Mutations at the interface of a minibinder and a putative Methanococcales helicase

This site on a putative helicase from Methanococcales poses a mixed chemical problem. It is rich in lysines, whose charged tips sit on hydrocarbon stalks, and among them lie threonines, glutamates, asparagines and a tyrosine. A binder has to cover the nonpolar surface while compensating any polar groups that it takes away from water.

Target sequence: MKNDYQRIVYAKYLELKRKLDRKPNRVEMFEYLMKERIYPKIKNTKYNPLRNYLGFLEKYNELSEEEKEVKEIAGDFLNMLERTKMTKSYKIPLLMTFIKGDRIVQCVSEDEIYESFKNFYNNPKYAIDMKRHKTTKDFRNWSKKEYIKLAKENPIKYLLKTEGIYFKMEGSYFCLTERLKPVLDNKIFVEHYNDILEFRCHEYFECRDLL

Starting minibinder, 66 residues: MSLRERLDGMSRAEQIAFLKEFFKERGDYDYLMILDAIADDINKDGSADSYALLDDLIDAVVYDSQ

Modelled complex:
Amino acid sequence: MKNDYQRIVYAKYLELKRKLDRKPNRVEMFEYLMKERIYPKIKNTKYNPLRNYLGFLEKYNELSEEEKEVKEIAGDFLNMLERTKMTKSYKIPLLMTFIKGDRIVQCVSEDEIYESFKNFYNNPKYAIDMKRHKTTKDFRNWSKKEYIKLAKENPIKYLLKTEGIYFKMEGSYFCLTERLKPVLDNKIFVEHYNDILEFRCHEYFECRDLL
Amino acid sequence: MSLRERLDGMSRAEQIAFLKEFFKERGDYDYLMILDAIADDINKDGSADSYALLDDLIDAVVYDSQ
């Protein structure tokens, strides 16, 4: 018998919302759906609400007015972050580089990218992604040169090819394009940006049994 | 025979050709663009780093197929 995953997912959303006494974010919804053994069954299907969470919330009239504003300006960008292909975890520390406190910055330098990668893979649970390949297993001995080469040859190149409407290079700086400028200081946008990257990080490592 | 076993038995050129057809059949255009970038890098220098990028893509595809 086929399950109605659309109804099941919405029921789990409402359960979690009641337990939290507020609307769950993507990380919370992911962890709940994993705990309930639902996420593996839906992750690559149209029923996965976390591939378009603002659209899911809109469907059920759960968007705040502030979220409607963010969705109008940057909904497609946030949806891209939810769906972008991750052959490795490298996009996560790369995209985290843009987070500076309660803001998203327009451009990031090679030094900032290096520091983000170094900090991310210093965590043993994320380091496993580097250890499992010959070409990256020596990462503890890497300098900035090796990290920036990796960033440019993998996540930066792939984002520039697949998402060139959102990303560009300006000299040595990796940048968001001008279309995102209106939301970079928007508190709700920054919250959703952070939430997505945390969700994708948890998804990458938990679903691959790397944790 | 598993997808992993099939791919491991192929040459690098065969892996690229297989994956092109695999992604076309599934309509996975982002993976097609990534594969094209990897193939270009392999054609330019054939370094261990370029082949590691192909191995990363294979790992992701095998994982997604489970």

The binder meets the site mainly through helices 3 and 4. All structures and binding effects described here are computed predictions rather than measurements. Each variant is built on and compared with the reference, the best design so far, which at first is the starting sequence.

1. D30→E + A37→V. On binder helix 3, D30 rests against target T162 near the like charge of E163, and A37 touches target K161. With both mutations in place, the binder is predicted to bind better, and this variant becomes the reference. E30, still near E163, forms a salt bridge with target K91 and hydrogen bonds to T84 and the K85 backbone. V37 lies against target K157, Y158 and K161. The longer reach of glutamate may explain the gain, but this pair alone cannot assign credit.

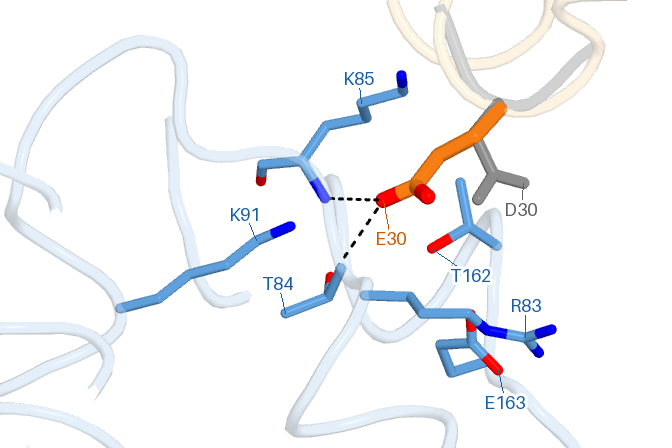
D30→E, with the old side chain in gray, the new one in orange, and target R83, T84, K85, K91, T162 and E163 in blue. Here and below, any dashes link polar atoms that lie close in one sampled model; the description keeps to bonds found in a majority of the models.

2. L53→N. L53, on binder helix 4, sits against target N154. Computed binding strength for this variant is far higher than for the reference, so N53 is carried forward. The new amide hydrogen bonds to N154, probably giving that polar side chain a partner where leucine offers only hydrocarbon.

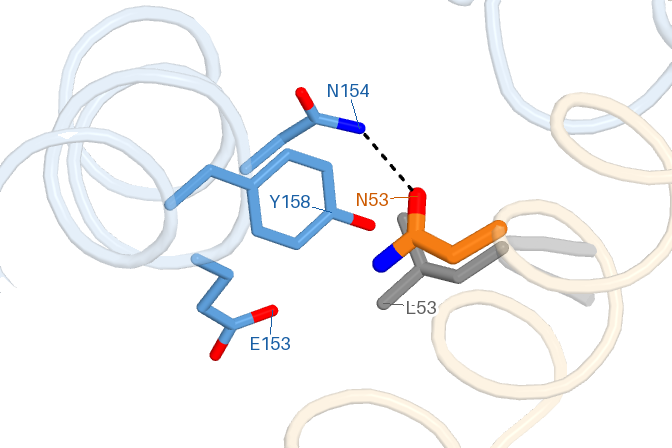
L53→N beside target E153, N154 and Y158.

3. Y31→L + D49→P. Binder Y31, on helix 3, leans on target K85, while D49, on helix 4, forms a salt bridge with target K149 close to E153. The pair is expected to leave the binder holding less tightly, and the reference stands. L31 still meets K85, but P49 only grazes K149 and E153. Although binder N53 gains a hydrogen bond to the E153 backbone, the lost salt bridge, a proline in a helix or the missing aromatic ring could each outweigh it.

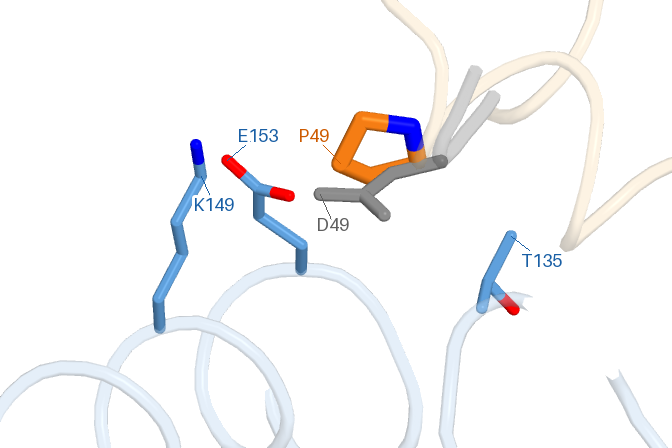
D49→P with target T135, K149 and E153.

4. I34→F + Y63→W. Binder I34, on helix 3, contacts target Y158. Y63, on helix 4, lies against target C207 and R208 and hydrogen bonds to the C207 backbone. Adding these mutations is predicted to make binding much weaker, so neither is kept. F34 touches target K85 and T87 as well as Y158, whereas W63 retains only R208. Losing the tyrosine's hold on C207 is a plausible cause, though F34 may contribute.

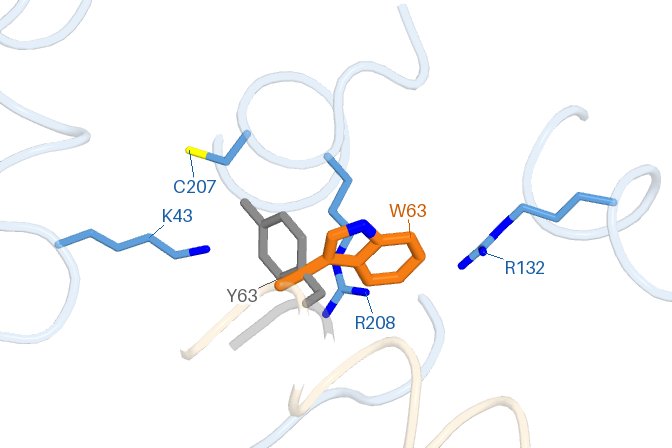
Y63→W with target K43, R132, C207 and R208.

5. I34→Y. The binder isoleucine against target Y158 now changes alone. With tyrosine in place, modelled binding is about the same, and the reference keeps I34. Y34 touches target K85, T87, Y158 and T162 and hydrogen bonds to K91 and the K85 backbone. Binder N53 and Y63 also gain contacts, but E30 loses its packing against target T84 and T162. The ring may be competing with E30 for the same patch, so that gains and losses cancel.

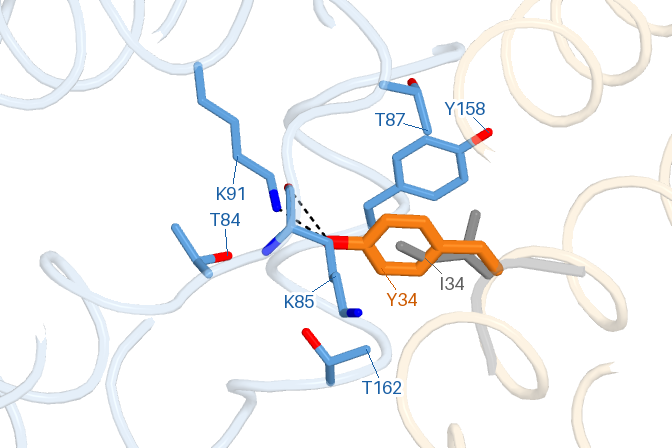
I34→Y among target T84, K85, T87, K91, Y158 and T162.

6. V37→A. This restores the starting residue where binder V37 spans target K157, Y158 and K161. Predicted binding strength is roughly level with the reference, which retains V37. A37 scarcely reaches Y158, and the pose shifts: binder E30 loses its hydrogen bonds to target T84 and K85, while binder E30, Y31 and A48 newly meet target Y158, T87 and K134, respectively. The tie suggests that D30→E supplies most of the gain in variant 1, although the shift clouds the comparison.

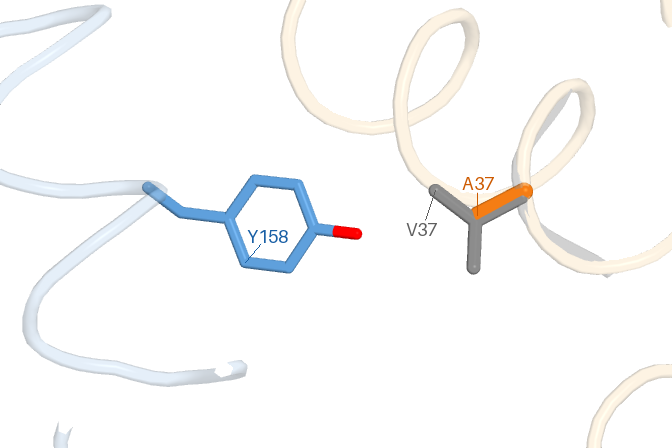
V37→A near target Y158, with the old binder laid onto the new pose.

7. A60→Q. Binder A60, on helix 4, sits against target T87. The mutation is expected to leave the binder less tightly bound and is dropped. Q60 keeps the T87 contact and adds a hydrogen bond to target R208, so the contacts do not explain the loss.

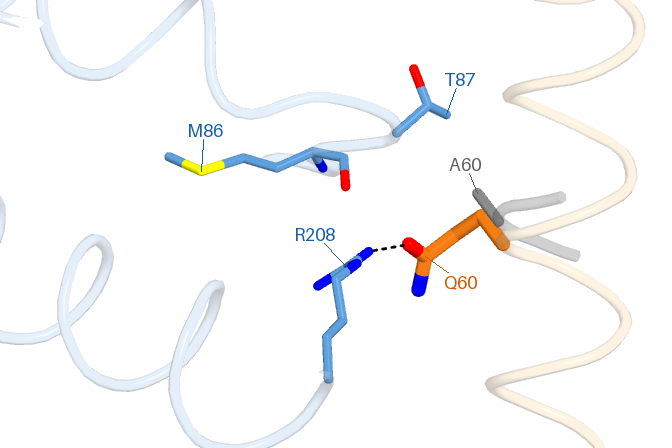
A60→Q with target M86, T87 and R208.

8. M33→Y. Binder M33, on helix 3, covers target K161 and T162. Putting tyrosine here is predicted to make little difference to binding, and M33 stays. Y33 touches the same residues without a new hydrogen bond, which suggests that either large side chain supplies adequate packing.

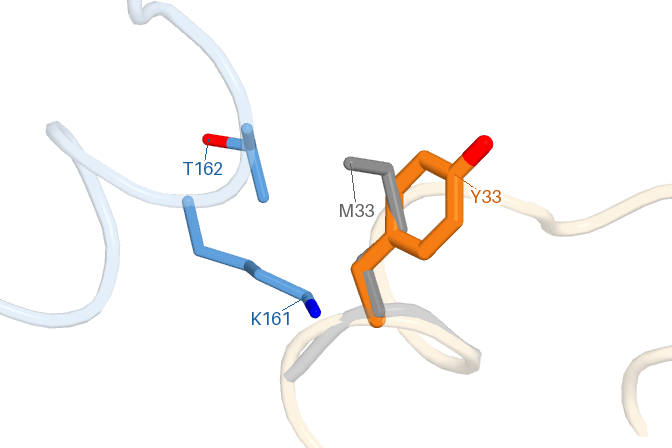
M33→Y beside target K161 and T162.

9. N53→I. Binder N53 hydrogen bonds to target N154. With isoleucine in its place, the binder is predicted to bind far worse, so the reference is unchanged. I53 cannot form that bond and only brushes target N154 and Y158. Both leucine and isoleucine fall well short of asparagine, pointing to a preference for a polar partner here.

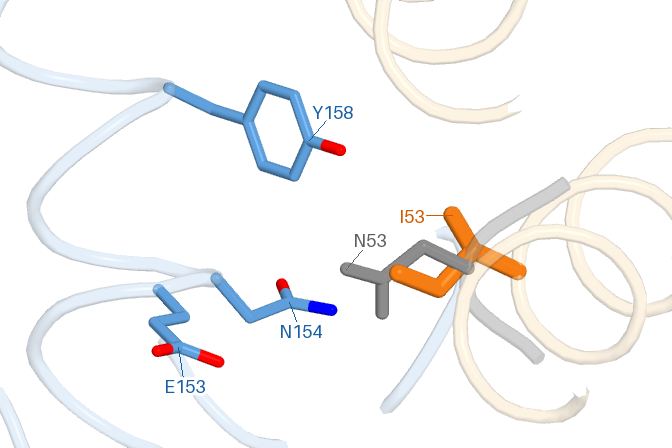
N53→I with target E153, N154 and Y158.

10. V37→I. Binder V37 lies against target K157, Y158 and K161. Computed binding strength is higher than for the reference, and the I37 variant takes over that role. Isoleucine has the same neighbours, so its extra carbon may fill the space between the ring and the lysine stalks more fully. Since alanine and valine roughly tie, the benefit does not rise steadily with size.

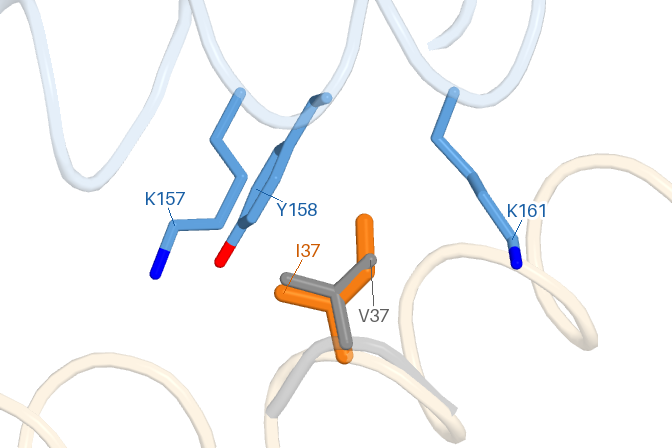
V37→I against target K157, Y158 and K161.

11. I37→S + A60→S. Binder I37 contacts target K157, Y158 and K161, and A60 contacts target T87. The two serines are expected to leave the binder much less tightly bound, and neither is retained. S60 still meets T87, but S37 hardly reaches its neighbours. Binder I38 and A52 also lose contact with target Y158 and T135, respectively. Reduced nonpolar packing around Y158 is a likely cause, though the mutations are not tested separately.

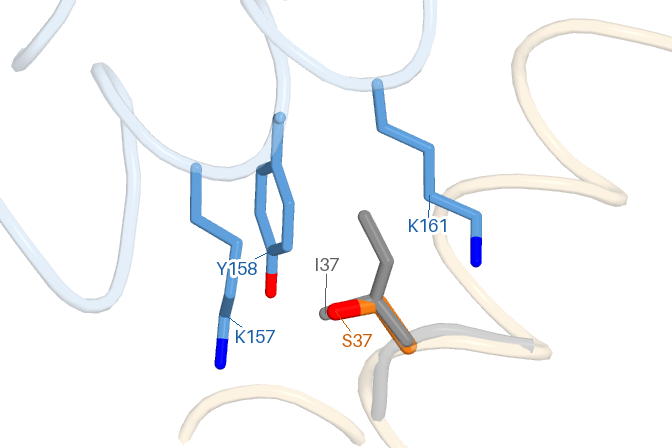
I37→S with target K157, Y158 and K161.

12. D41→Q. Binder D41, on helix 3, forms a salt bridge with target K157. Adding this mutation leaves modelled binding essentially no different, and D41 remains. Q41 trades the salt bridge for a hydrogen bond to the target E153 backbone, while binder I38 and A52 again lose their packing on target Y158 and T135. The new bond may compensate, or the lost contacts may be worth little.

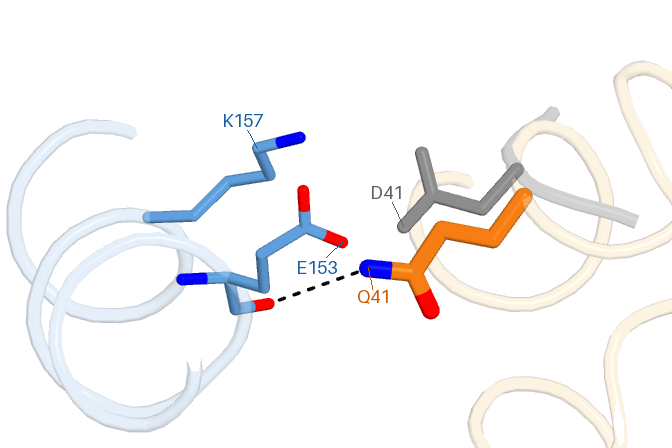
D41→Q near target E153 and K157.

13. I34→P. Binder I34 faces target Y158 from within helix 3. With proline there, predicted binding is far worse, and the mutation is discarded. The binder cannot be placed reliably on the target, so no new contacts can be described. Proline lacks the backbone NH that a helix uses for hydrogen bonding and probably distorts this part of the binding face.

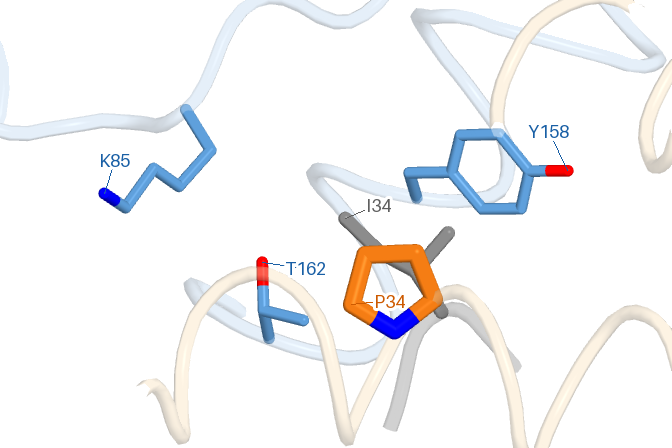
I34→P with target K85, Y158 and T162.

14. E30→G. Binder E30 pairs with target K91, hydrogen bonds to T84 and the K85 backbone, and touches T162. Computed binding strength for the glycine variant is far lower than for the reference, which keeps E30. G30 makes only glancing contact with K85, while binder L57 settles against target T87. Removal of the polar network probably explains the drop, and glycine may also loosen the helix.

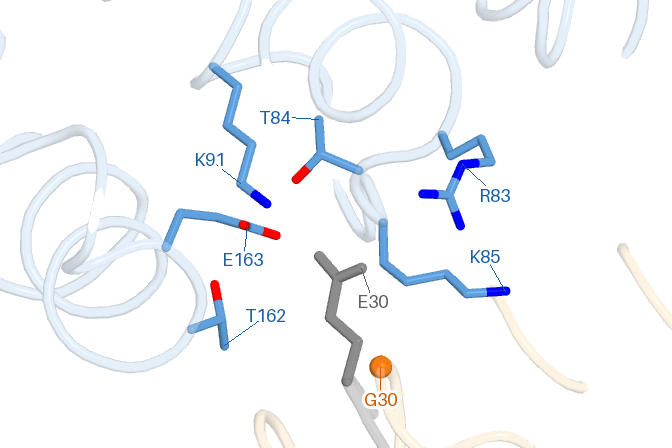
E30→G among target R83, T84, K85, K91, T162 and E163.

15. L57→D. Binder L57, on helix 4, only just reaches target T87. Aspartate is expected to leave the binder far less tightly bound and is not adopted. D57 hydrogen bonds to T87, and binder D28, Y31 and N53 gain contacts. However, binder D56 loses its hydrogen bond to target H133, and Y63 loses both its bond and its packing with target C207. The new charge may be costly to take out of water and may unsettle the seating of helix 4.

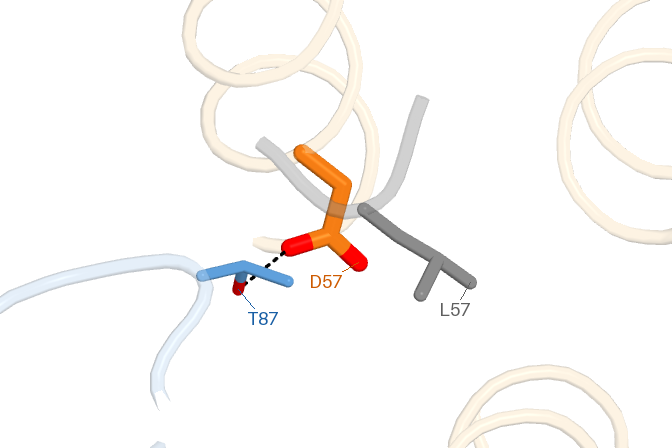
L57→D beside target T87.

The best design overall is variant 10, which carries D30→E + A37→I + L53→N relative to the start and is predicted to bind far better than it.

Final sequence: MSLRERLDGMSRAEQIAFLKEFFKERGDYEYLMILDIIADDINKDGSADSYANLDDLIDAVVYDSQ

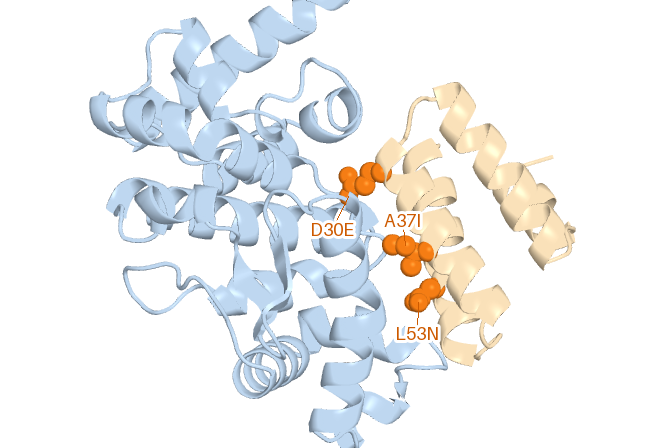
The whole final complex, with the target in pale blue, the binder in pale orange and the side chains that differ from the start as orange spheres.

For this target, the predictions favor two polar anchors with nonpolar packing between them. Binder position 30 does best with glutamate, long enough to reach target K91, T84 and the K85 backbone, and position 53 with asparagine, which hydrogen bonds to target N154. Isoleucine is the best residue tried at 37, against target Y158, K157 and K161. There is latitude elsewhere, since tyrosine at 33 or 34 and glutamine at 41 each change predicted binding little.

The predictions also favor keeping binder L57 and A60 and, less certainly because they change only in pairs, Y31, D49 and Y63. They disfavor glycine at 30, proline at 34, a branched hydrocarbon at 53, aspartate at 57, glutamine at 60 and probably serine at 37. An extra hydrogen bond is not sufficient reason for a mutation here, particularly when it comes at the expense of contacts the binder already makes.